# Fitting a nanobody to a cyanobacterial nucleotidyltransferase

The site on this nucleotidyltransferase from Cyanobacteriota posed a mixed chemical problem. A loop tryptophan and a hydrophobic stretch of helix lay alongside several acidic side chains, so a binder had to cover nonpolar surface while accommodating nearby charges.

Target sequence: MKLKDELQQRRDEILAVAQQHGAFNVRIFGSVARGEEREDSDIDFLIDYDLAKISSWFPVGLIQDLEQLLNRKVDVVTTKSLHYFIRDKVIAEAIEL

Starting nanobody sequence: QWQLVESGGGLVQAGGSLRLSCTASGFTVSTNDMAWYRQTAGNEREWVAFILSNGRIYYAKSVKGRFTISRDNAKNTVYLQMNSLKPEDTAVYYCATLSEEPGEEPVIHWGQGTPVTVSS

A model of the two together, with the target as the first chain:
């Protein structure tokens, strides 16, 4: 089973952690979204957030909690932080959880 | 009182390097989480790099492999080494730390910022 399918099976847990940190619209992108992950690949999450609800060290607290949940390295990128040059590519490959 | 003073910003050509410094007073960088953020005009501050008190380091995906956060405990200073700079790295860079006391709400302490401009 590909990692993206495993993540879909755990979507409720992932979304609950994201919500605790003020994050929503949780998507995956990068090698995992393309089905090209290696055993040591990070899981790349693309998210939006509510500034009024984010945690103190956003998004590091979210990264830490997702790494603990998934037992694998995690990156978190916000849609607003995507450079315009790569934004279309990242959004096009992103898979909604 | 906790203070953070950034330095090292300036104008640099694309592909160049800069080293930012953040000197702390009132607390010890080795026992506190330290972070670099950056902000472009009209946008929210975005995280760049964290070095946690336990030594764990995190980078934003956009800078991973190009930027390195480090600390010098003897100088009570945190650094951000920025290599292979791109015009999109242009921002005001802020050093930050979090004070978390039992029974108190956490407070983020910010420096004044150091502007970095990367020309093409």
């Amino acid at each position: 089973m590909k990692l993206k399918d495993e993540l879909q099976q755990r979507r409720d847990e992932i979304l609950a952690v994201a919500q605790q940190h003020g994050a929503f619209n949780v998507r995956i992108f990068g090698s995992v979204a393309r089905g090209e992950e290696r055993e040591d690949s990070d899981i790349d999450f693309l998210i939006d957030y509510d500034l009024a609800k984010i945690s103190s060290w956003f998004p590091v607290g979210l990264i830490q909690d997702l790494e603990q949940l998934l037992n694998r390295k995690v990156d978190v990128v916000t849609t607003k932080s995507l450079h315009y040059f790569i934004r279309d590519k990242v959004i096009a490959e992103a898979i909604e959880l | 009182q906790w203070q953070l003073v950034e330095s090292g910003g300036g104008l640099v050509q694309a592909g160049g390097s800069l080293r930012l410094s953040c000197t702390a007073s009132g607390f010890t960088v080795s026992t506190n989480d330290m972070a670099w953020y950056r902000q472009t005009a009209g946008n929210e501050r975005e995280w760049v790099a964290f070095i946690l008190s336990n030594g764990r380091i995190y980078y934003a995906k956009s800078v991973k492999g190009r930027f390195t956060i480090s600390r010098d405990n003897a100088k009570n200073t945190v650094y951000l080494q920025m290599n292979s700079l791109k015009p999109e790295d242009t921002a005001v860079y802020y050093c930050a730390t979090l004070s978390e006391e039992p029974g108190e709400e956490p407070v983020i302490h910010w420096g004044q910022g150091t502007p970095v401009t990367v020309s093409s």

Every structure, gain and loss described here was computed rather than measured. Residues are numbered sequentially along each chain, not by an antibody scheme.

Initially, binder residues D33, A35, Y37, F50, A96, L98 and I108 surrounded target W57, while binder W47 and Y58 covered target V60 and I63. The nanobody's framework added salt bridges through E44, K61 and K64. Each round made substitutions in the running best nanobody, and they were carried forward only if the variant scored above it.

## Round 1: V29I, N32Y, I108A

With V29I, N32Y and I108A, the nanobody scored below the starting design and could not be placed reliably on the target. Binder V29 and N32 had made no consistent contact, whereas I108 in CDR3 had rested against target S56 and W57. Alanine may have covered that loop less well.

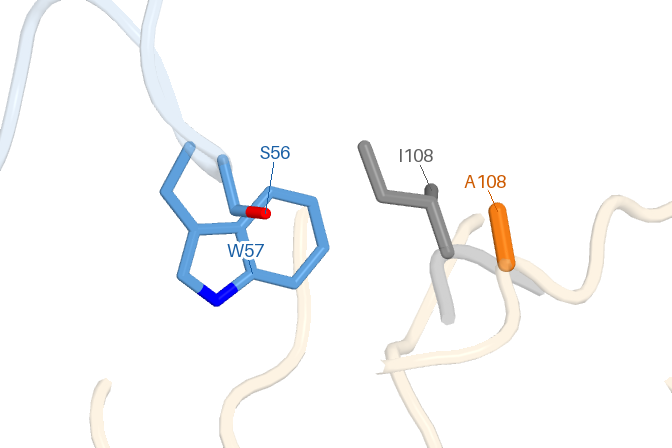
I108A near target S56 and W57, with the old side chain gray, the new one orange and target residues blue. The close-ups each come from a single predicted structure, whose polar contacts are dashed; a bond that most other predictions lack is treated as absent in the text.

## Round 2: F50V, Y59L

The pair F50V and Y59L scored below the running best, leaving the binding geometry uncertain. In CDR2, F50 had spanned target W57 and V60, while Y59 only grazed target D75. Valine was plausibly too short to replace the bridging ring.

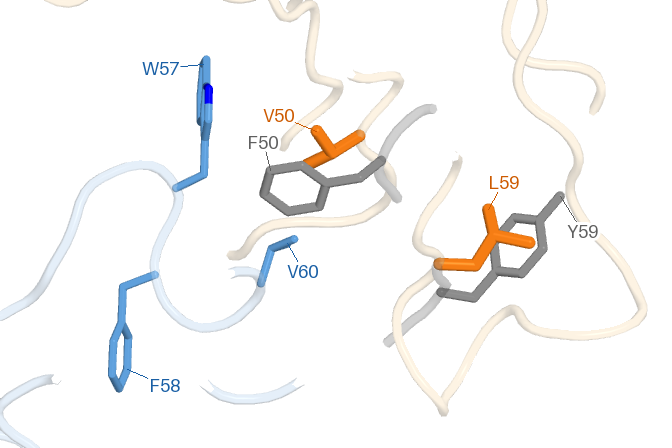
F50V and Y59L with target W57, F58 and V60.

## Round 3: T97N, I108L

Combining T97N with I108L gave a variant that scored far below the running best. Binder T97 had just brushed target W57, and I108 had lain against target S56 and W57. No dependable complex emerged, so the size of the drop went unexplained.

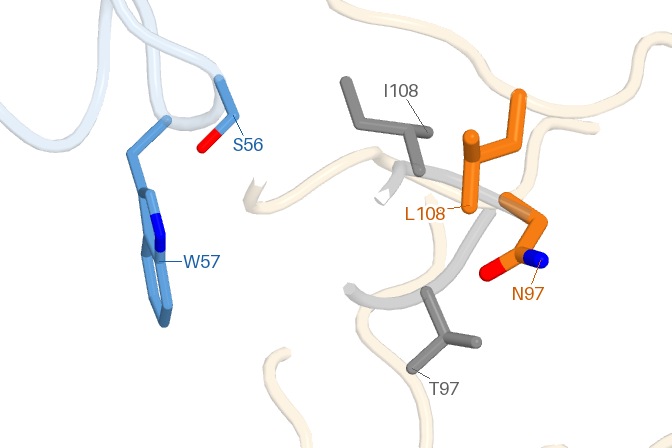
I108L and T97N beside target S56 and W57.

## Round 4: L52F, T97V, L98R, I108T

Together, L52F, T97V, L98R and I108T scored above the running best and were kept. Binder F52 covered target V60 and Q64, where leucine had scarcely reached Q64. R98 preserved contact with target S56 and W57, T108 retained only W57, and V97 stayed marginal. Arginine can lie along a tryptophan ring while offering a polar tip, which may have suited this loop.

Elsewhere, binder Y58 gained a hydrogen bond to target E67, although D33 left target W57 and E44 lost its salt bridge to target K80. No single substitution could be credited.

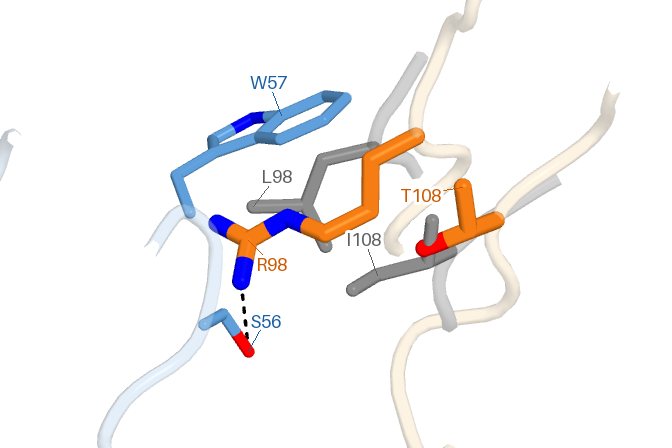
L98R and I108T beside target S56 and W57.

## Round 5: F52H, Y59A, R98K

The variant carrying F52H, Y59A and R98K scored above the running best and replaced it. All three positions touched less: H52 skimmed target Q64, A59 had no regular partner, and K98 met only target W57. Binder Y58 lost its hydrogen bond, and T108 its contact.

The gain may have arisen elsewhere, since binder D33 returned to target W57, and binder E44 and K61 formed salt bridges with target K80 and D75, respectively.

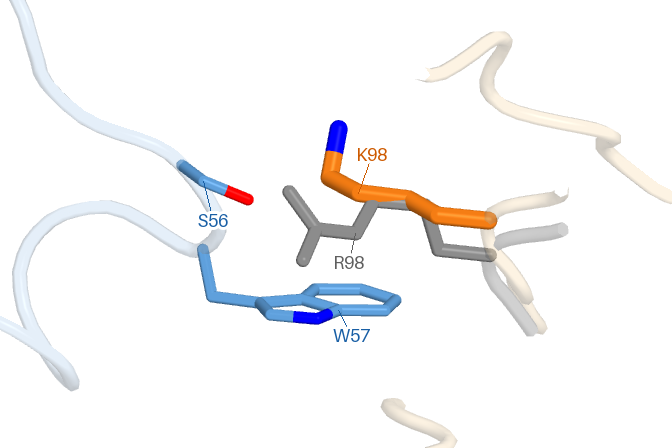
R98K near target S56 and W57.

## Round 6: H52L, K98R

H52L with K98R scored far below the running best. Like their predecessors, binder L52 grazed target Q64 and R98 leaned on target W57. Target D75 lost its salt bridge to binder K61 and gained contact with binder K64. These modest shifts did not readily explain so large a fall.

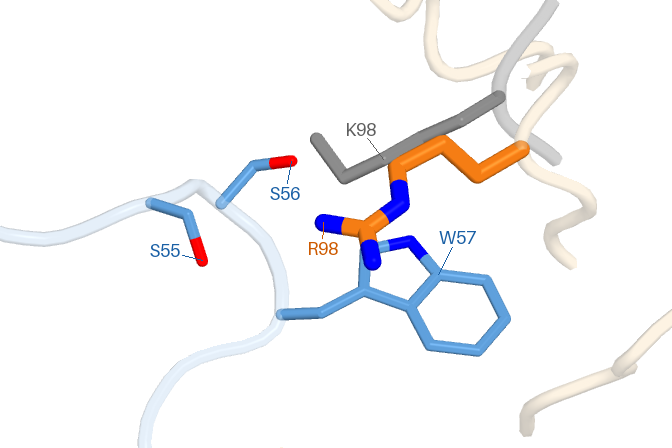
K98R with target S55, S56 and W57.

## Round 7: Y58A, K98R

After Y58A and K98R, the design scored below the running best. Binder R98 stayed on target W57, but A58 gave up tyrosine's coverage of target V60, I63 and Q64. Binder D33 and F50 shifted from target W57 toward the helix, and E88 left target H83. New hydrogen bonds from binder D33 and Y37 apparently could not offset the lost packing.

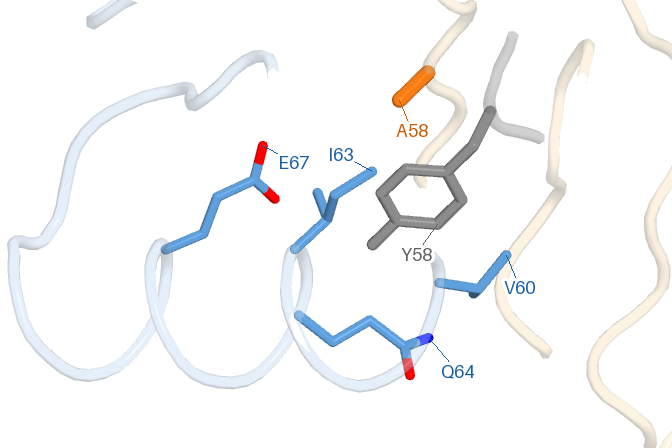
Y58A facing target V60, I63, Q64 and E67.

## Round 8: K98L, P102G

K98L and P102G together scored far below the running best, with no trustworthy placement. Binder K98 had contacted target W57, so leucine may have removed an attraction between a cation and an aromatic ring. P102 had lacked a stable contact, but glycine could have loosened CDR3.

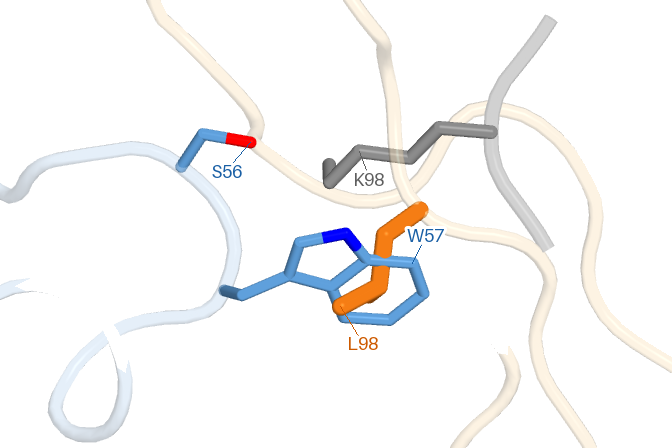
K98L near target S56 and W57, with the variant overlaid on the earlier design's pose.

## Round 9: A59Y, K98R

A59Y paired with K98R scored above the running best, and both were carried forward. Binder R98 now lay against target S56 and W57 and hydrogen-bonded to S56. Y59 made no lasting contact, while binder E44 added packing against target Y49. In rounds 6 and 7, K98R had formed no such bond, so any benefit seemed to depend on the accompanying residues.

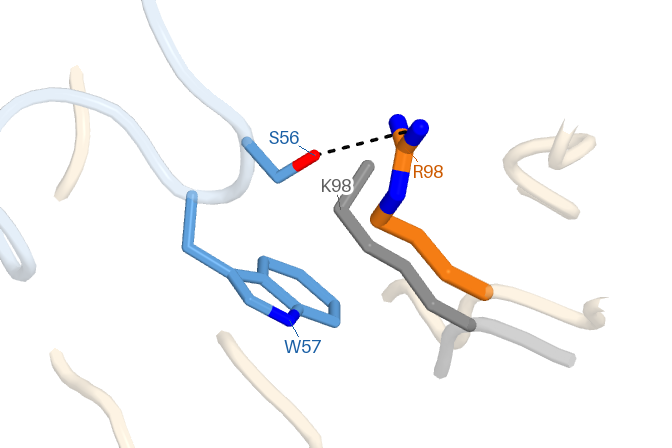
K98R beside target S56 and W57.

## Round 10: D33G, Y58W, A96V

The set D33G, Y58W and A96V scored far below the running best. Binder G33 nearly lost target W57, though V96 maintained contact with it. W58 reached target V60 and Q64 but missed I63 despite its larger ring. Poorer coverage of both loop and helix probably contributed.

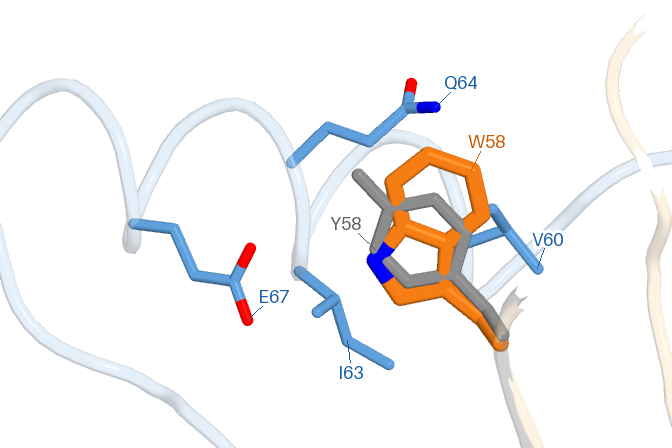
Y58W facing target V60, I63, Q64 and E67.

## Round 11: D33G, F50Y, Y58I, A96L

With D33G, F50Y, Y58I and A96L, the nanobody scored far below the running best. Y50 still spanned target W57 and V60, but I58 retained only target I63, and G33 and L96 hardly reached the tryptophan loop. Binder Y37 traded target W57 for a backbone hydrogen bond to target F58, and R98 lost its bond to target S56. The fit appeared to have loosened in several places.

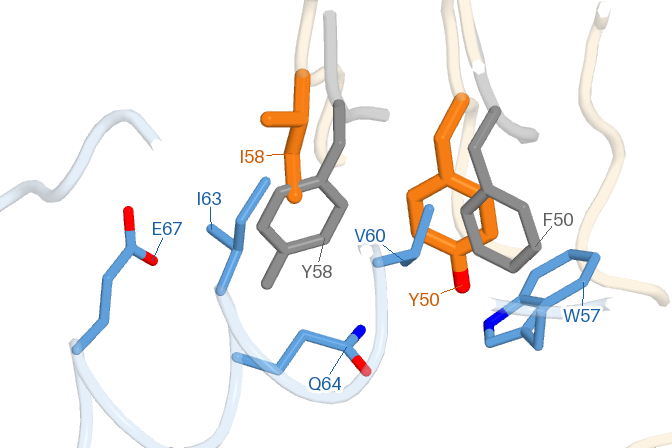
F50Y and Y58I with target W57, V60, I63, Q64 and E67.

## Round 12: H52F, V97T, R98L

Introducing H52F, V97T and R98L produced a design that scored far below the running best. Binder F52 gained target V60 and Q64, while T97 lost a faint contact. L98 still covered target S56 and W57, but its hydrocarbon side chain could not hydrogen-bond. That loss, along with lost framework packing against target Y49, L51 and S81, may have outweighed the added ring contact.

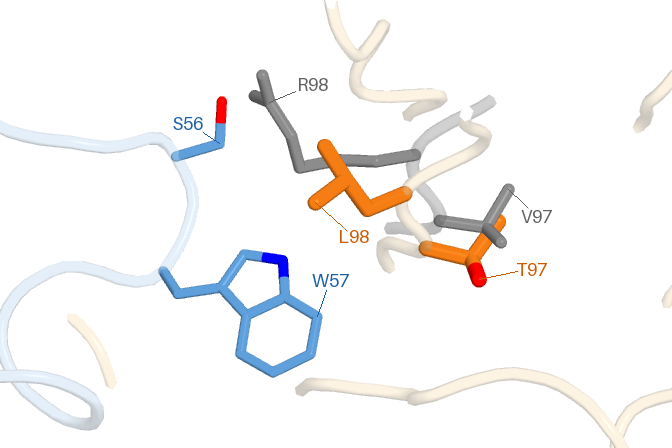
R98L and V97T near target S56 and W57.

## Round 13: A35L, R56L, Y58A

A35L, R56L and Y58A jointly scored far below the running best and yielded no reliable complex. Leucine at binder position 35 might have crowded target W57, while A58 lacked the ring that had covered the target helix. Binder R56 had been only marginally in contact with target E67.

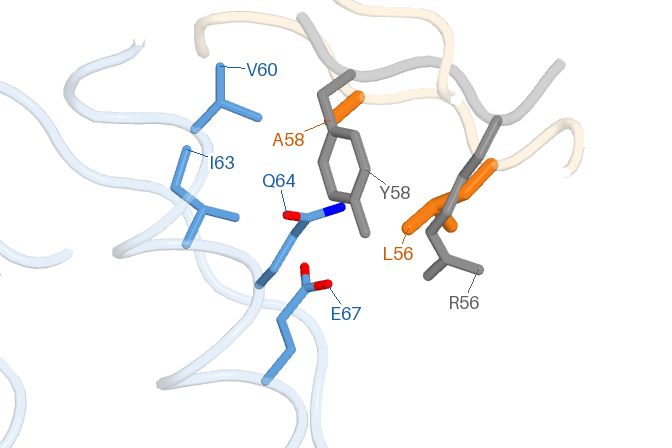
Y58A and R56L with target V60, I63, Q64 and E67.

## Round 14: D33Y, F50I, V97W

The design bearing D33Y, F50I and V97W scored far below the running best, and its orientation was unresolved. All three binder positions had bordered target W57, V97 only loosely. Adding two bulky rings while removing another may have distorted the pocket around it.

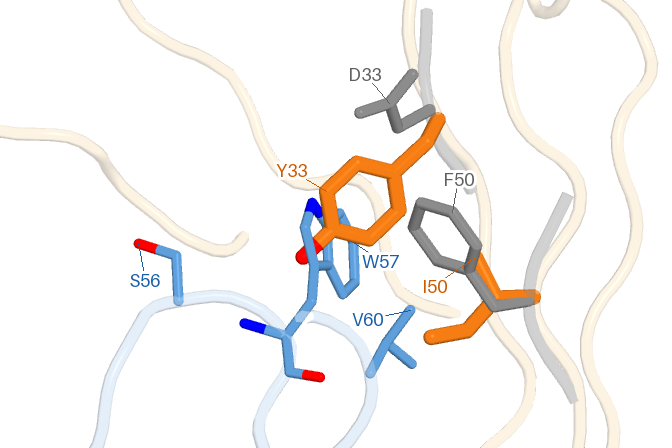
D33Y and F50I near target S56, W57 and V60, with the variant overlaid on the earlier design's pose.

## Round 15: F50M, R56K, Y58Q, R98Y

Taken together, F50M, R56K, Y58Q and R98Y scored far below the running best. With no credible placement, the cause was uncertain. Flexible chains had replaced both CDR2 rings over target V60, and the arginine that bonded to target S56 was gone.

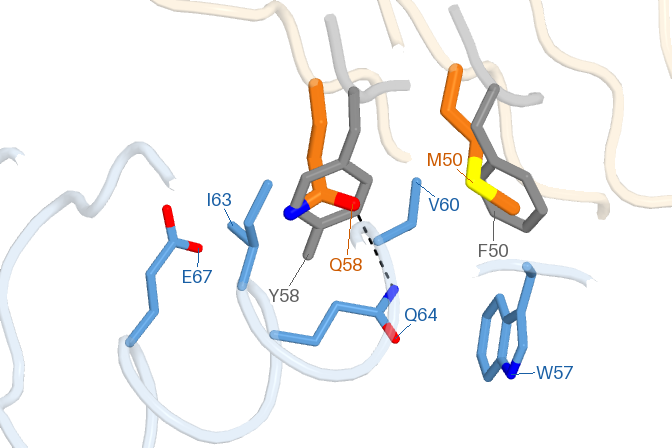
Y58Q and F50M with target W57, V60, I63, Q64 and E67.

## Round 16: F50W, A96K

F50W with A96K scored above the running best and took its place. Binder W50 spanned target W57 and V60 with a broader ring. K96 kept alanine's contact with target W57 and added a hydrogen bond to the target S56 backbone, which a methyl side chain could not offer. Binder Y58 regained its bond to target E67, while Y37 left target W57. Either substitution, or both, could have produced the gain.

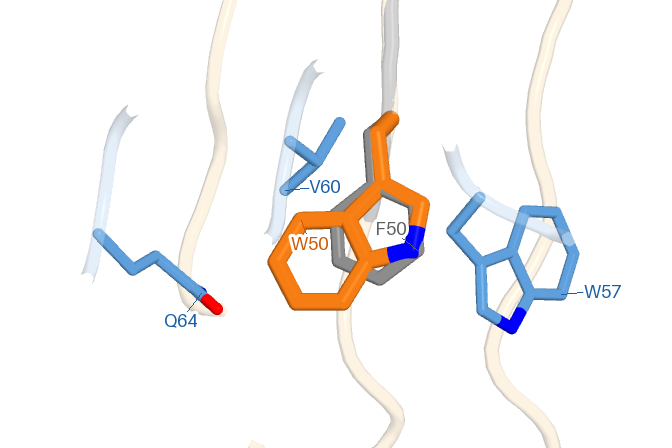
F50W beside target W57, V60 and Q64.

## Round 17: W50V, R98H

The combination of W50V and R98H scored far below the running best. Binder H98 preserved arginine's contacts, including the hydrogen bond, but V50 no longer reached target V60. Binder Y58 lost its bond to target E67, and E46 left target S81. Hydrogen bonds appeared elsewhere, but apparently did not compensate for the missing aromatic bridge.

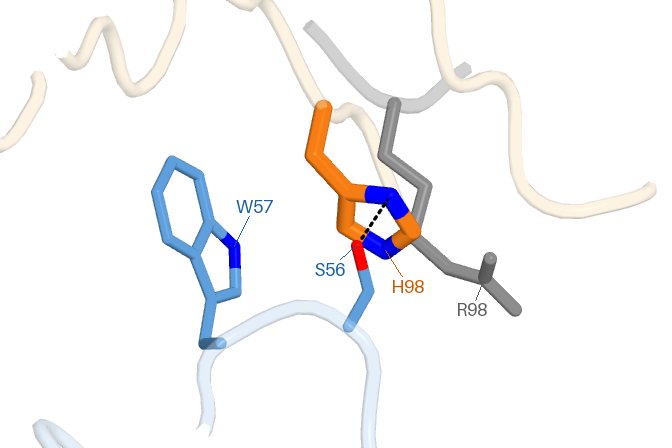
R98H near target S56 and W57.

## Round 18: D33Q, K96R

With D33Q and K96R, the variant scored far below the running best and could not be positioned with confidence. Binder D33 and K96 had both flanked target W57, with K96 bonding to the target S56 backbone. The larger replacements may not have fitted, even though arginine preserved the positive charge.

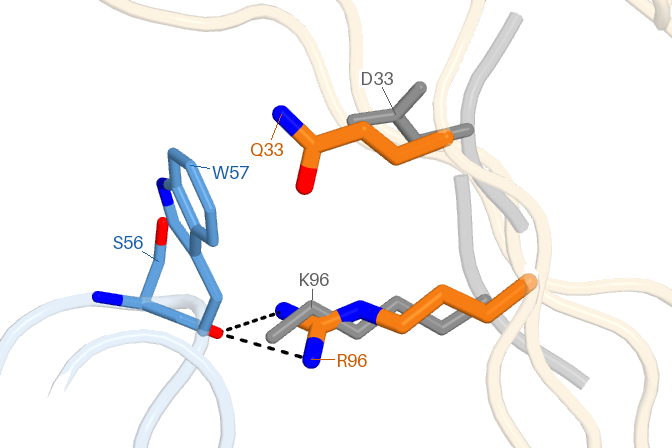
K96R and D33Q beside target S56 and W57.

## What this target wants from a binder

The round 16 design was the best overall and scored far above the start, with a confidently predicted interface. Its net substitutions were F50W, L52H, A96K, T97V, L98R and I108T.

Final sequence: QWQLVESGGGLVQAGGSLRLSCTASGFTVSTNDMAWYRQTAGNEREWVAWIHSNGRIYYAKSVKGRFTISRDNAKNTVYLQMNSLKPEDTAVYYCKVRSEEPGEEPVTHWGQGTPVTVSS

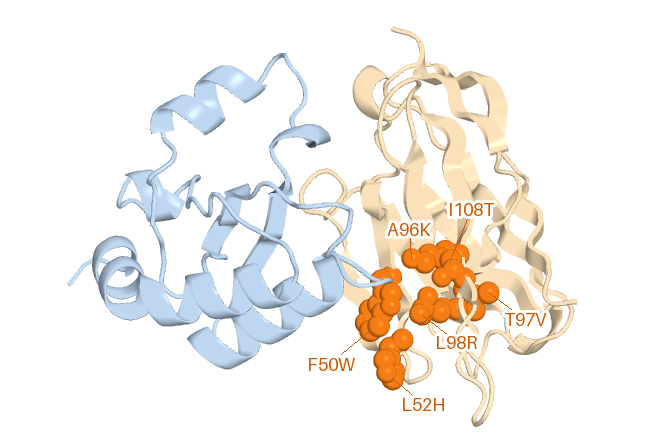
The final complex, with the target pale blue, the binder pale orange and side chains that differ from the start as orange spheres.

The predictions favored enclosing target W57 with compact binder residues, D33 and A35, and long cationic ones, K96 and R98, that also hydrogen-bonded to target S56. Over the hydrophobic helix they favored binder aromatics: W47, a tryptophan or phenylalanine at 50 bridging target W57 and V60, and Y58, which covered the helix and bonded to target E67. The modelled interface also retained complementary framework charges, with K61 and K64 facing target D42, D44 and D75, and E44 facing target K80.

The predictions disfavored variants that removed the ring at binder position 50, replaced D33 or Y58, enlarged A35, returned leucine to 98 or exchanged K96 for arginine. Because substitutions always came in groups, these preferences remained inferences about combinations.